# Matching a helical minibinder to a charged and apolar surface of a TrmB domain

The site studied on this archaeal transcription regulator TrmB N-terminal domain-containing protein poses a mixed chemical problem. A binder must cover aliphatic and aromatic side chains while accommodating nearby charges of both signs. No design was made or assayed, and all structures and binding effects are predictions.

Target sequence: MIINFACTNVELEEIVRCGFGLKKTEYAVLMFLLEKNKNMRIVEISTAMKKERTTIQKVIKSLVGKELVKRGQVNLKTGGYVFVYAPIDKSILKKKTLGIIEEWVKSAEKAINSW

Starting minibinder, 94 residues: SPAAAVSLAEVERLEAELLRKLEEKIEEVEARLAEEDDDDDDDDELEAELQKLYFIKIMAAIVMFLLKSSPNANSPEGIRKMYNFLQKFLSLLQ

The two are predicted to dock like this:
């Protein structure tokens, strides 16, 4: 959704990055995961986005800590396991985003009423 | 008196100035983030600046929408409130 403001629009990316405190690369990885909408390993994400594995690990850790990405585990036939990552449900993300916008509106109303 | 004659035209001029400055600063910070840079500390400072700019842009959009939608938007008081908020948002860009 784009909020029209006189001669320009507020872009959805700006809203999401500000609202969840996302750096440029964190936003990019989140959008990639939402597009793929499946469990992926770090190496798969790194290869697909052509970004270093350590960069993806840092980003994924941040996104998991912000509850935007879920970590799962897949047991291997050879023993052991690997971690897999998927975004939260898109409907849940939409609800979280709209909640943030609502809180921003409430804050703006308070500011207006106190001037 | 210094505050007596704030016009809607002056509000519109400040609104355009705020938007122009915001877009210029956002583009500048985004261009710096797009450069190959091997210093993570500089990237963190640029990301923090960008978050501030996005927040100002979003809040200015919301505040101006609410003020323009209010019953007294065209009153001298409504026009003065819009002017005052725009000045505050502009000051946050310094």
């Amino acid at each position: 959704m784009i909020i029209n403001f006189a001669c320009t629009n507020v872009e959805l990316e700006e809203i999401v990055r500000c609202g969840f405190g996302l750096k440029k690369t964190e936003y990019a990885v989140l959008m990639f995961l939402l597009e793929k909408n499946k469990n992926m390993r770090i190496v798969e994400i790194s290869t697909a986005m052509k970004k270093e594995r350590t960069t993806i690990q840092k980003v994924i850790k941040s996104l998991v800590g912000k509850e935007l990405v879920k970590r799962g585990q897949v047991n291997l036939k050879t023993g052991g396991y690997v971690f897999v990552y998927a975004p939260i449900d898109k409907s849940i993300l939409k609800k979280k985003t709209l909640g943030i916008i609502e809180e921003w509106v409430k804050s703006a109303e308070k500011a207006i009423n106190s001037w | 008196s210094p505050a007596a004659a704030v016009s809607l035209a002056e509000v519109e001029r400040l609104e355009a100035e705020l938007l122009r400055k915001l877009e210029e600063k956002i583009e500048e910070v985004e261009a710096r983030l797009a450069e190959e840079d091997d210093d993570d500390d500089d990237d963190d400072e640029l990301e923090a600046e960008l978050q501030k700019l996005y927040f100002i842009k979003i809040m200015a959009a919301i505040v101006m929408f609410l003020l323009k939608s209010s019953p007294n938007a065209n009153s001298p008081e409504g026009i003065r409130k819009m002017y005052n908020f725009l000045q505050k948002f502009l000051s946050l860009l310094q």

In the starting model, binder helix 2 ran from the target's charged Glu14, Arg17 and Lys23 to its apolar Trp104, Ala108 and Ile112. Helix 1 lay against target Phe5, and helix 3 against target Trp115. Each variant was compared with the parent sequence, meaning the best design up to that point.

## 1. E15V and L50F

Binder Glu15, in helix 1, rested on target Phe5 and Ala6, while Leu50, in helix 2, grazed target Arg17. The variant was predicted to bind worse. Val15 met target Ile3 and Phe5, and Phe50 settled against Arg17. Binder Tyr54 lost its contacts with that arginine, suggesting competition between the rings.

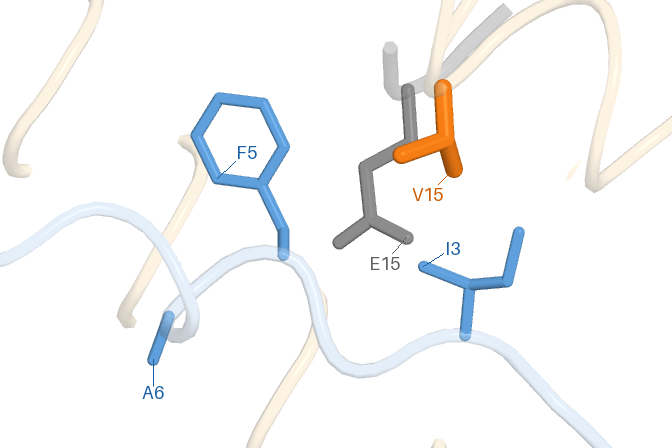
E15V beside target Ile3, Phe5 and Ala6, with the old side chain gray, the new one orange and target residues blue. These views use one predicted model apiece and draw its polar contacts as dashes; a bond that most other predictions lack is treated as absent in the text.

## 2. Y54R and L67F

In helix 2, Tyr54 lay against target Glu14 and Arg17, hydrogen-bonding to the latter, and Leu67 contacted target Ile112. The calculation strongly disfavored the pair. Arg54 formed a salt bridge with Glu14 but brought positive charge near Arg17, while Phe67 only skimmed the target. Repulsion and looser packing may both have contributed.

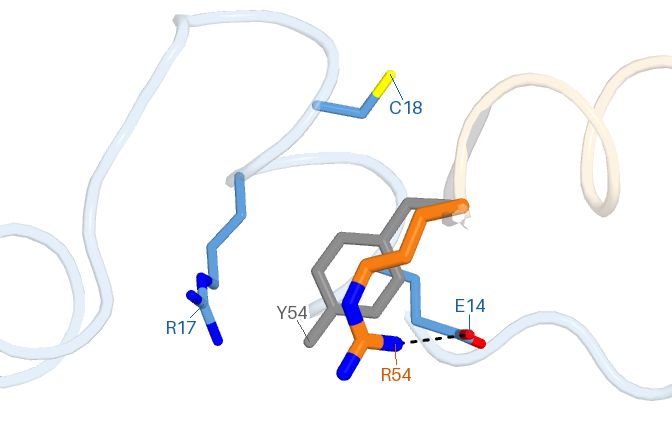
Y54R with target Glu14, Arg17 and Cys18.

## 3. E15W and D44E

Binder Glu15 touched target Phe5 and Ala6, and Asp44, in helix 2, formed a salt bridge with target Lys23. Together the mutations were predicted to be neutral, and the parent sequence was kept. Trp15 covered target Phe5 and Thr8 while Glu44 preserved the bridge, apparently an even exchange.

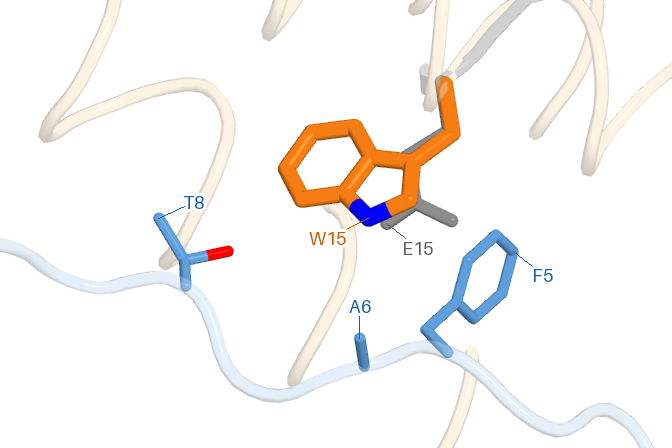
E15W with target Phe5, Ala6 and Thr8.

## 4. N84F and F85V

In helix 3, Asn84 touched target Trp115, and Phe85 spanned target Ala111, Ile112 and Trp115. This variant came out behind in the prediction. Phe84 found no stable contact, and Val85 retained only Trp115, probably because valine lacks the ring's reach.

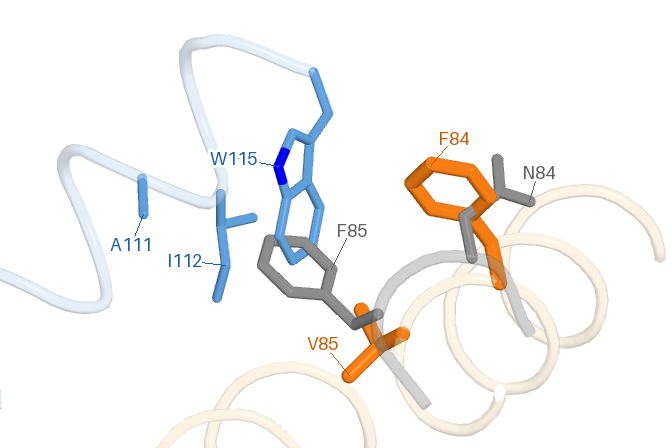
F85V and N84F with target Ala111, Ile112 and Trp115.

## 5. A60S and K81M

Ala60, in helix 2, brushed target Phe5, and Lys81, in helix 3, leaned on target Trp115. Predicted binding was essentially unchanged, and neither mutation was retained. Ser60 made no lasting target contact. Met81 stayed on the tryptophan, plausibly standing in for lysine's aliphatic stem.

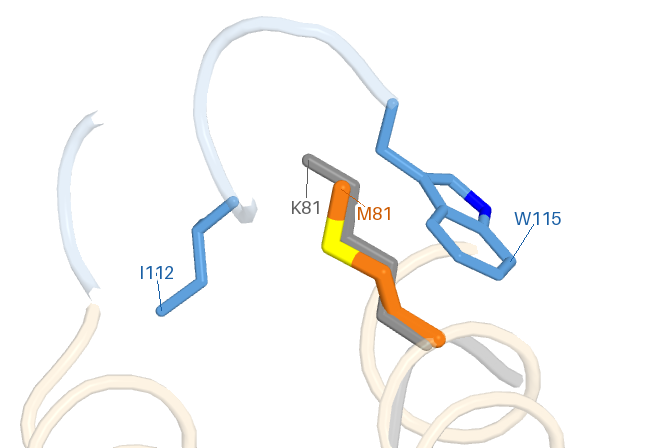
K81M with target Ile112 and Trp115.

## 6. K81L and F85M

Binder Lys81 and Phe85 shared target Trp115, with the phenyl ring also reaching Ala111 and Ile112. The mutations were predicted to impair binding severely. Both new side chains touched only Trp115, and binder Val63 lost target Ala108. Flexible methionine seemed a poor substitute for a flat ring.

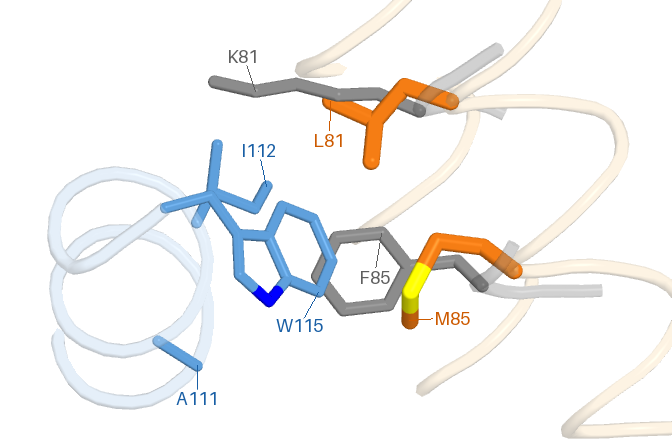
F85M and K81L with target Ala111, Ile112 and Trp115.

## 7. L50M and F85Q

Binder Leu50 had marginal contact with target Arg17, whereas Phe85 covered target Ala111, Ile112 and Trp115. The variant fell far behind in the prediction. Met50 remained peripheral, Gln85 kept only Trp115, and binder Val63 again lost target Ala108. The recurring pattern pointed to removal of the ring as the likely cause.

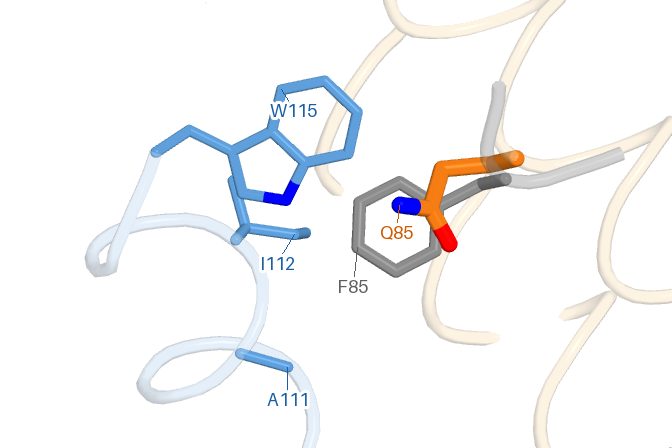
F85Q with target Ala111, Ile112 and Trp115.

## 8. Y54S and A60V

Binder Tyr54 engaged target Glu14 and Arg17, and Ala60 lay just within reach of target Phe5. Much worse binding was predicted. The binder could not be placed reliably, so no contacts explain the result, although serine would offer far less packing surface than tyrosine.

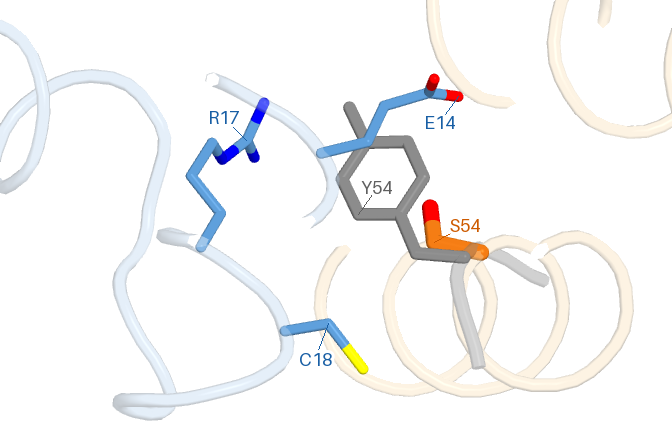
Y54S with target Glu14, Arg17 and Cys18.

## 9. E47K and L50M

Glu47, in helix 2, formed a salt bridge with target Arg17, touched Lys23 and hydrogen-bonded to the Lys24 backbone; binder Leu50 grazed the same arginine. The pair was predicted to be highly deleterious. No dependable bound arrangement emerged, but charge reversal beside basic target residues was a plausible cause.

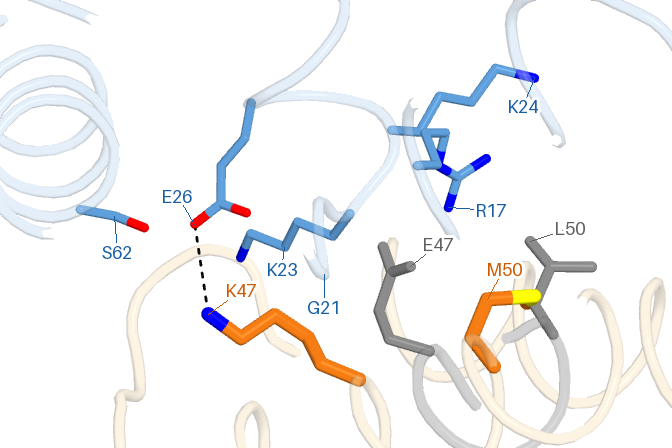
E47K and L50M with target residues including Arg17, Lys23 and Lys24.

## 10. Q51H and F65E

In helix 2, Gln51 hydrogen-bonded to the backbone of target Leu22, while Phe65 had no persistent target contact. The calculation favored this variant, which became the parent sequence. His51 kept the bond and added packing against target Gly21 and Leu22; Glu65 remained off the interface. Binder Phe55 gained target Trp104, although Tyr54 lost its hydrogen bond to target Arg17. The imidazole may suit this loop by combining polarity with a flat face, but neither mutation was examined alone.

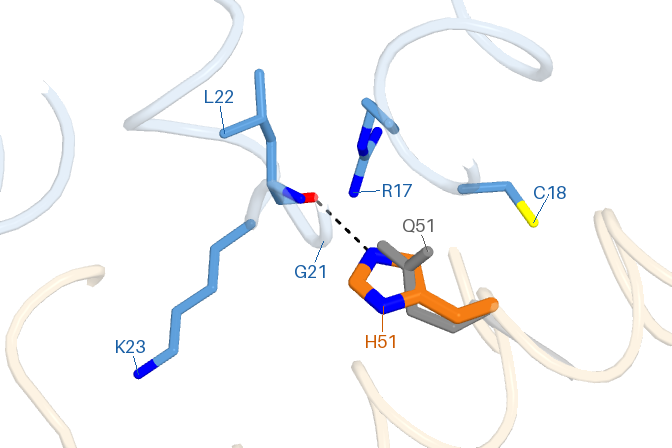
Q51H with target residues including Gly21, Leu22 and Lys23.

## 11. L50Y and N84Y

Binder Leu50 skirted target Arg17, and Asn84 rested on target Trp115. The two tyrosines were predicted to impair binding. Tyr84 maintained the tryptophan contact, while Tyr50 packed against Arg17 and binder Tyr54 lost target Arg17 and Cys18. As with Phe50, a ring here may have crowded its neighbor.

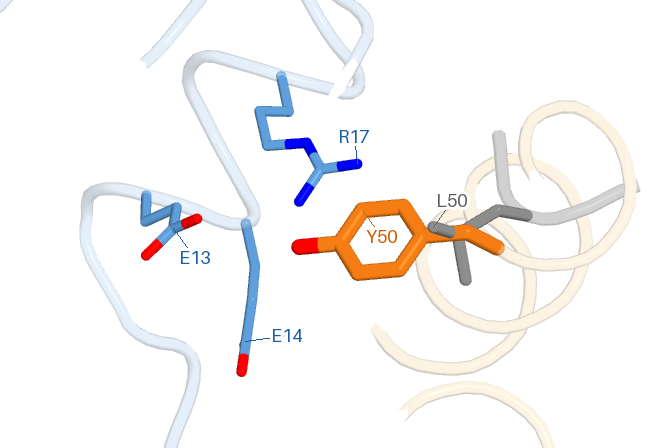
L50Y with target Glu13, Glu14 and Arg17.

## 12. K81L and N84L

Binder Lys81 and Asn84 both bordered target Trp115. The variant came out level in the prediction and was not carried forward. Both leucines kept that contact, suggesting that extra hydrophobicity alone offered little here.

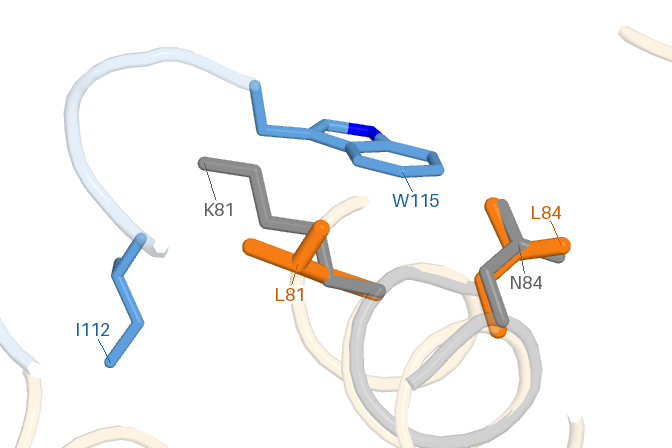
K81L and N84L with target Ile112 and Trp115.

## 13. D44W and F85I

Binder Asp44 paired with target Lys23, and Phe85 lay across target Ala111, Ile112 and Trp115. This combination was predicted to bind far worse. Trp44 lost the salt bridge without finding another partner, and Ile85 held only Trp115. Either loss could have mattered, though the latter echoed every earlier replacement of Phe85.

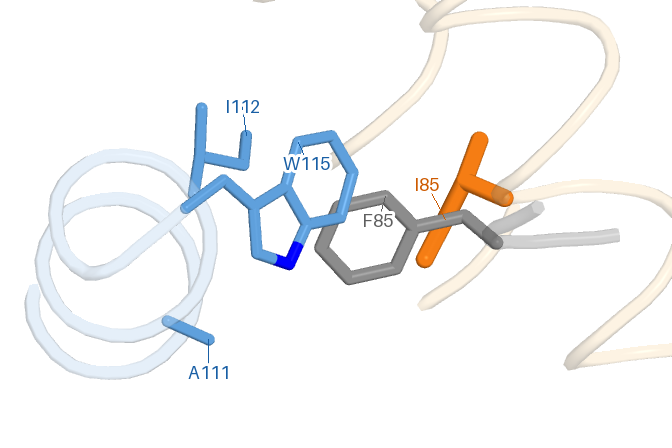
F85I with target Ala111, Ile112 and Trp115.

## 14. L18W and V63N

Leu18, in helix 1, contacted target Phe5, and Val63, in helix 2, sat against target Ala108 and Ile112. The variant was heavily disfavored by the calculation. Trp18 disengaged, Asn63 kept only Ile112, and binder Phe85 lost target Ala111. A polar amide in this apolar patch was probably costly, although the tryptophan may have contributed.

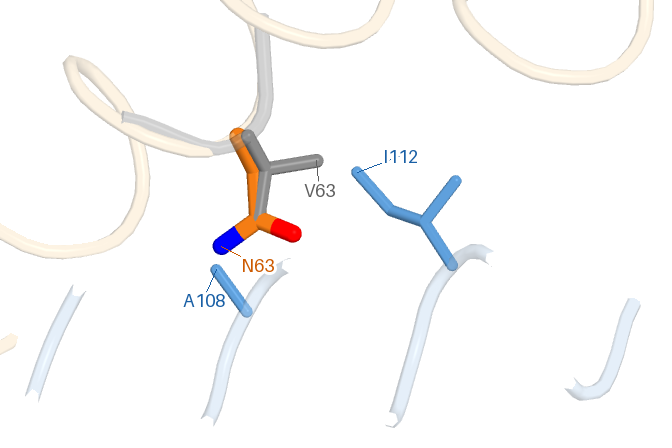
V63N with target Ala108 and Ile112.

## 15. K81M and N84D

Binder Lys81 and Asn84 each lay against target Trp115. The pair was predicted to be beneficial and entered the parent sequence. Both new residues kept their packing, and Asp84 added a hydrogen bond to Trp115, presumably at the indole NH. Binder Glu77 also reached that ring, while Leu19 lost target Phe5. Since K81M had appeared in a neutral variant, the new bond was the likelier explanation, though it was not isolated.

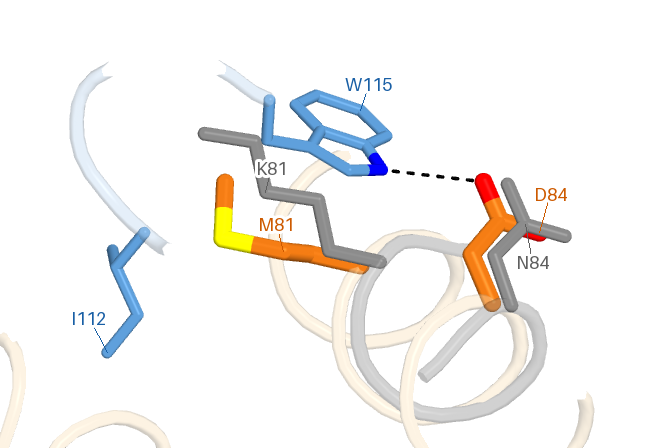
K81M and N84D with target Ile112 and Trp115.

## 16. F55H and I56V

In helix 2, Phe55 touched target Cys18 and Trp104, whereas Ile56 had no regular target partner. The computed effect was neutral, leaving the parent sequence in place. His55 preserved both contacts and Val56 stayed uninvolved, suggesting that a smaller, more polar ring sufficed at position 55.

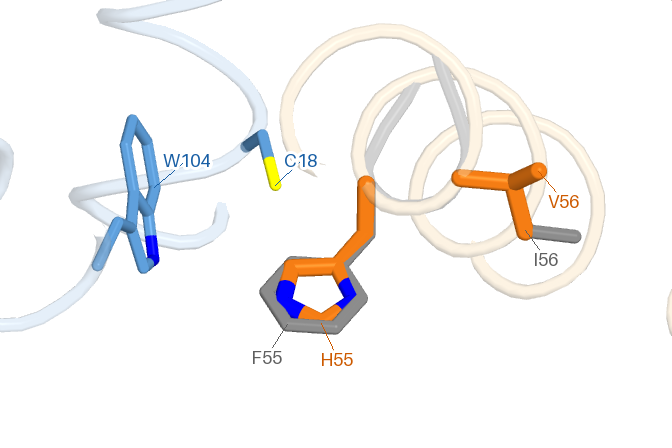
F55H and I56V with target Cys18 and Trp104.

## 17. H51Q and Y54R

Binder His51 touched target Gly21 and bonded to the Leu22 backbone, while Tyr54 covered target Glu14, Arg17 and Cys18. The prediction put this variant far behind. Gln51 kept the bond but lost Gly21, and Arg54 packed only against Glu14, with its charge close to Arg17. Binder Glu47 also lost its backbone bond to target Lys24. Lost ring packing and repulsion probably contributed, as in variant 2.

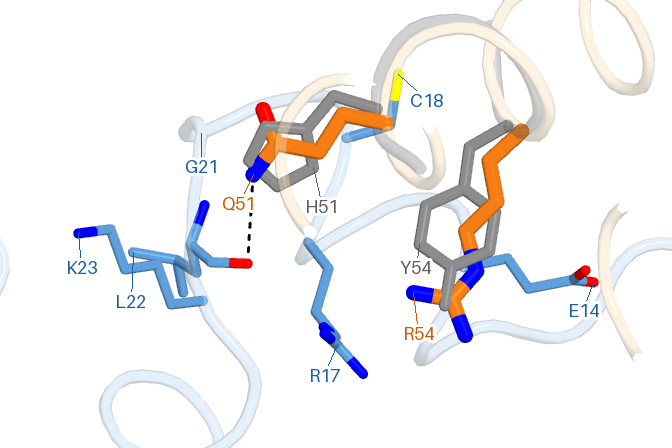
H51Q and Y54R with target residues including Glu14, Arg17, Gly21 and Leu22.

## The resulting design and the preferences of the site

The best design was variant 15, which carried Q51H, F65E, K81M and N84D and was predicted to bind better than the starting minibinder.

Final sequence: SPAAAVSLAEVERLEAELLRKLEEKIEEVEARLAEEDDDDDDDDELEAELHKLYFIKIMAAIVMELLKSSPNANSPEGIRMMYDFLQKFLSLLQ

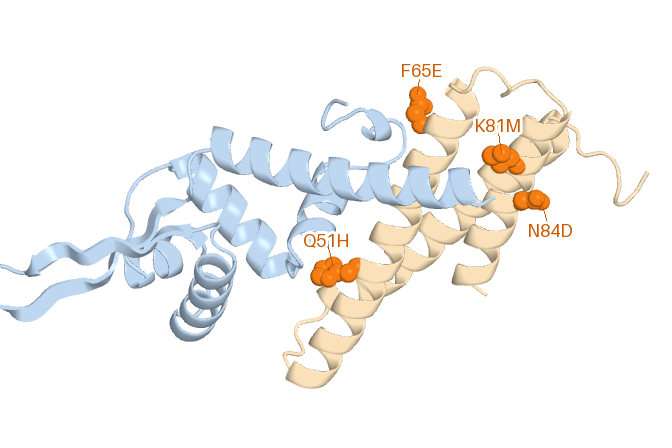
The final complex, with the target pale blue, the binder pale orange and side chains that differ from the start as orange spheres.

Against the target's charged region, the predictions favor an acid at binder position 47 and tyrosine at 54. Histidine at 51, introduced together with Glu65, appears to suit the adjoining target loop. Binder Asp44 and Lys57 supplied modelled salt bridges to target Lys23 and Glu14, and glutamate was tolerated at 44.

Against the apolar helix, the predictions favor phenylalanine at binder position 85 and a small apolar residue such as valine at 63, with either phenylalanine or histidine at 55. Binder Ile58, Met59, Ile62 and Leu66 also lined this surface but were never varied. Beside target Trp115, the favored pairing is methionine at 81 with a hydrogen-bond acceptor, aspartate, at 84.

Because mutations came in pairs, individual preferences remain inferences. Within that limit, the calculations argue against positive charge at binder positions 47 or 54, a small residue at 54, aromatic bulk at 50, a polar residue at 63, and loss of the ring at 85.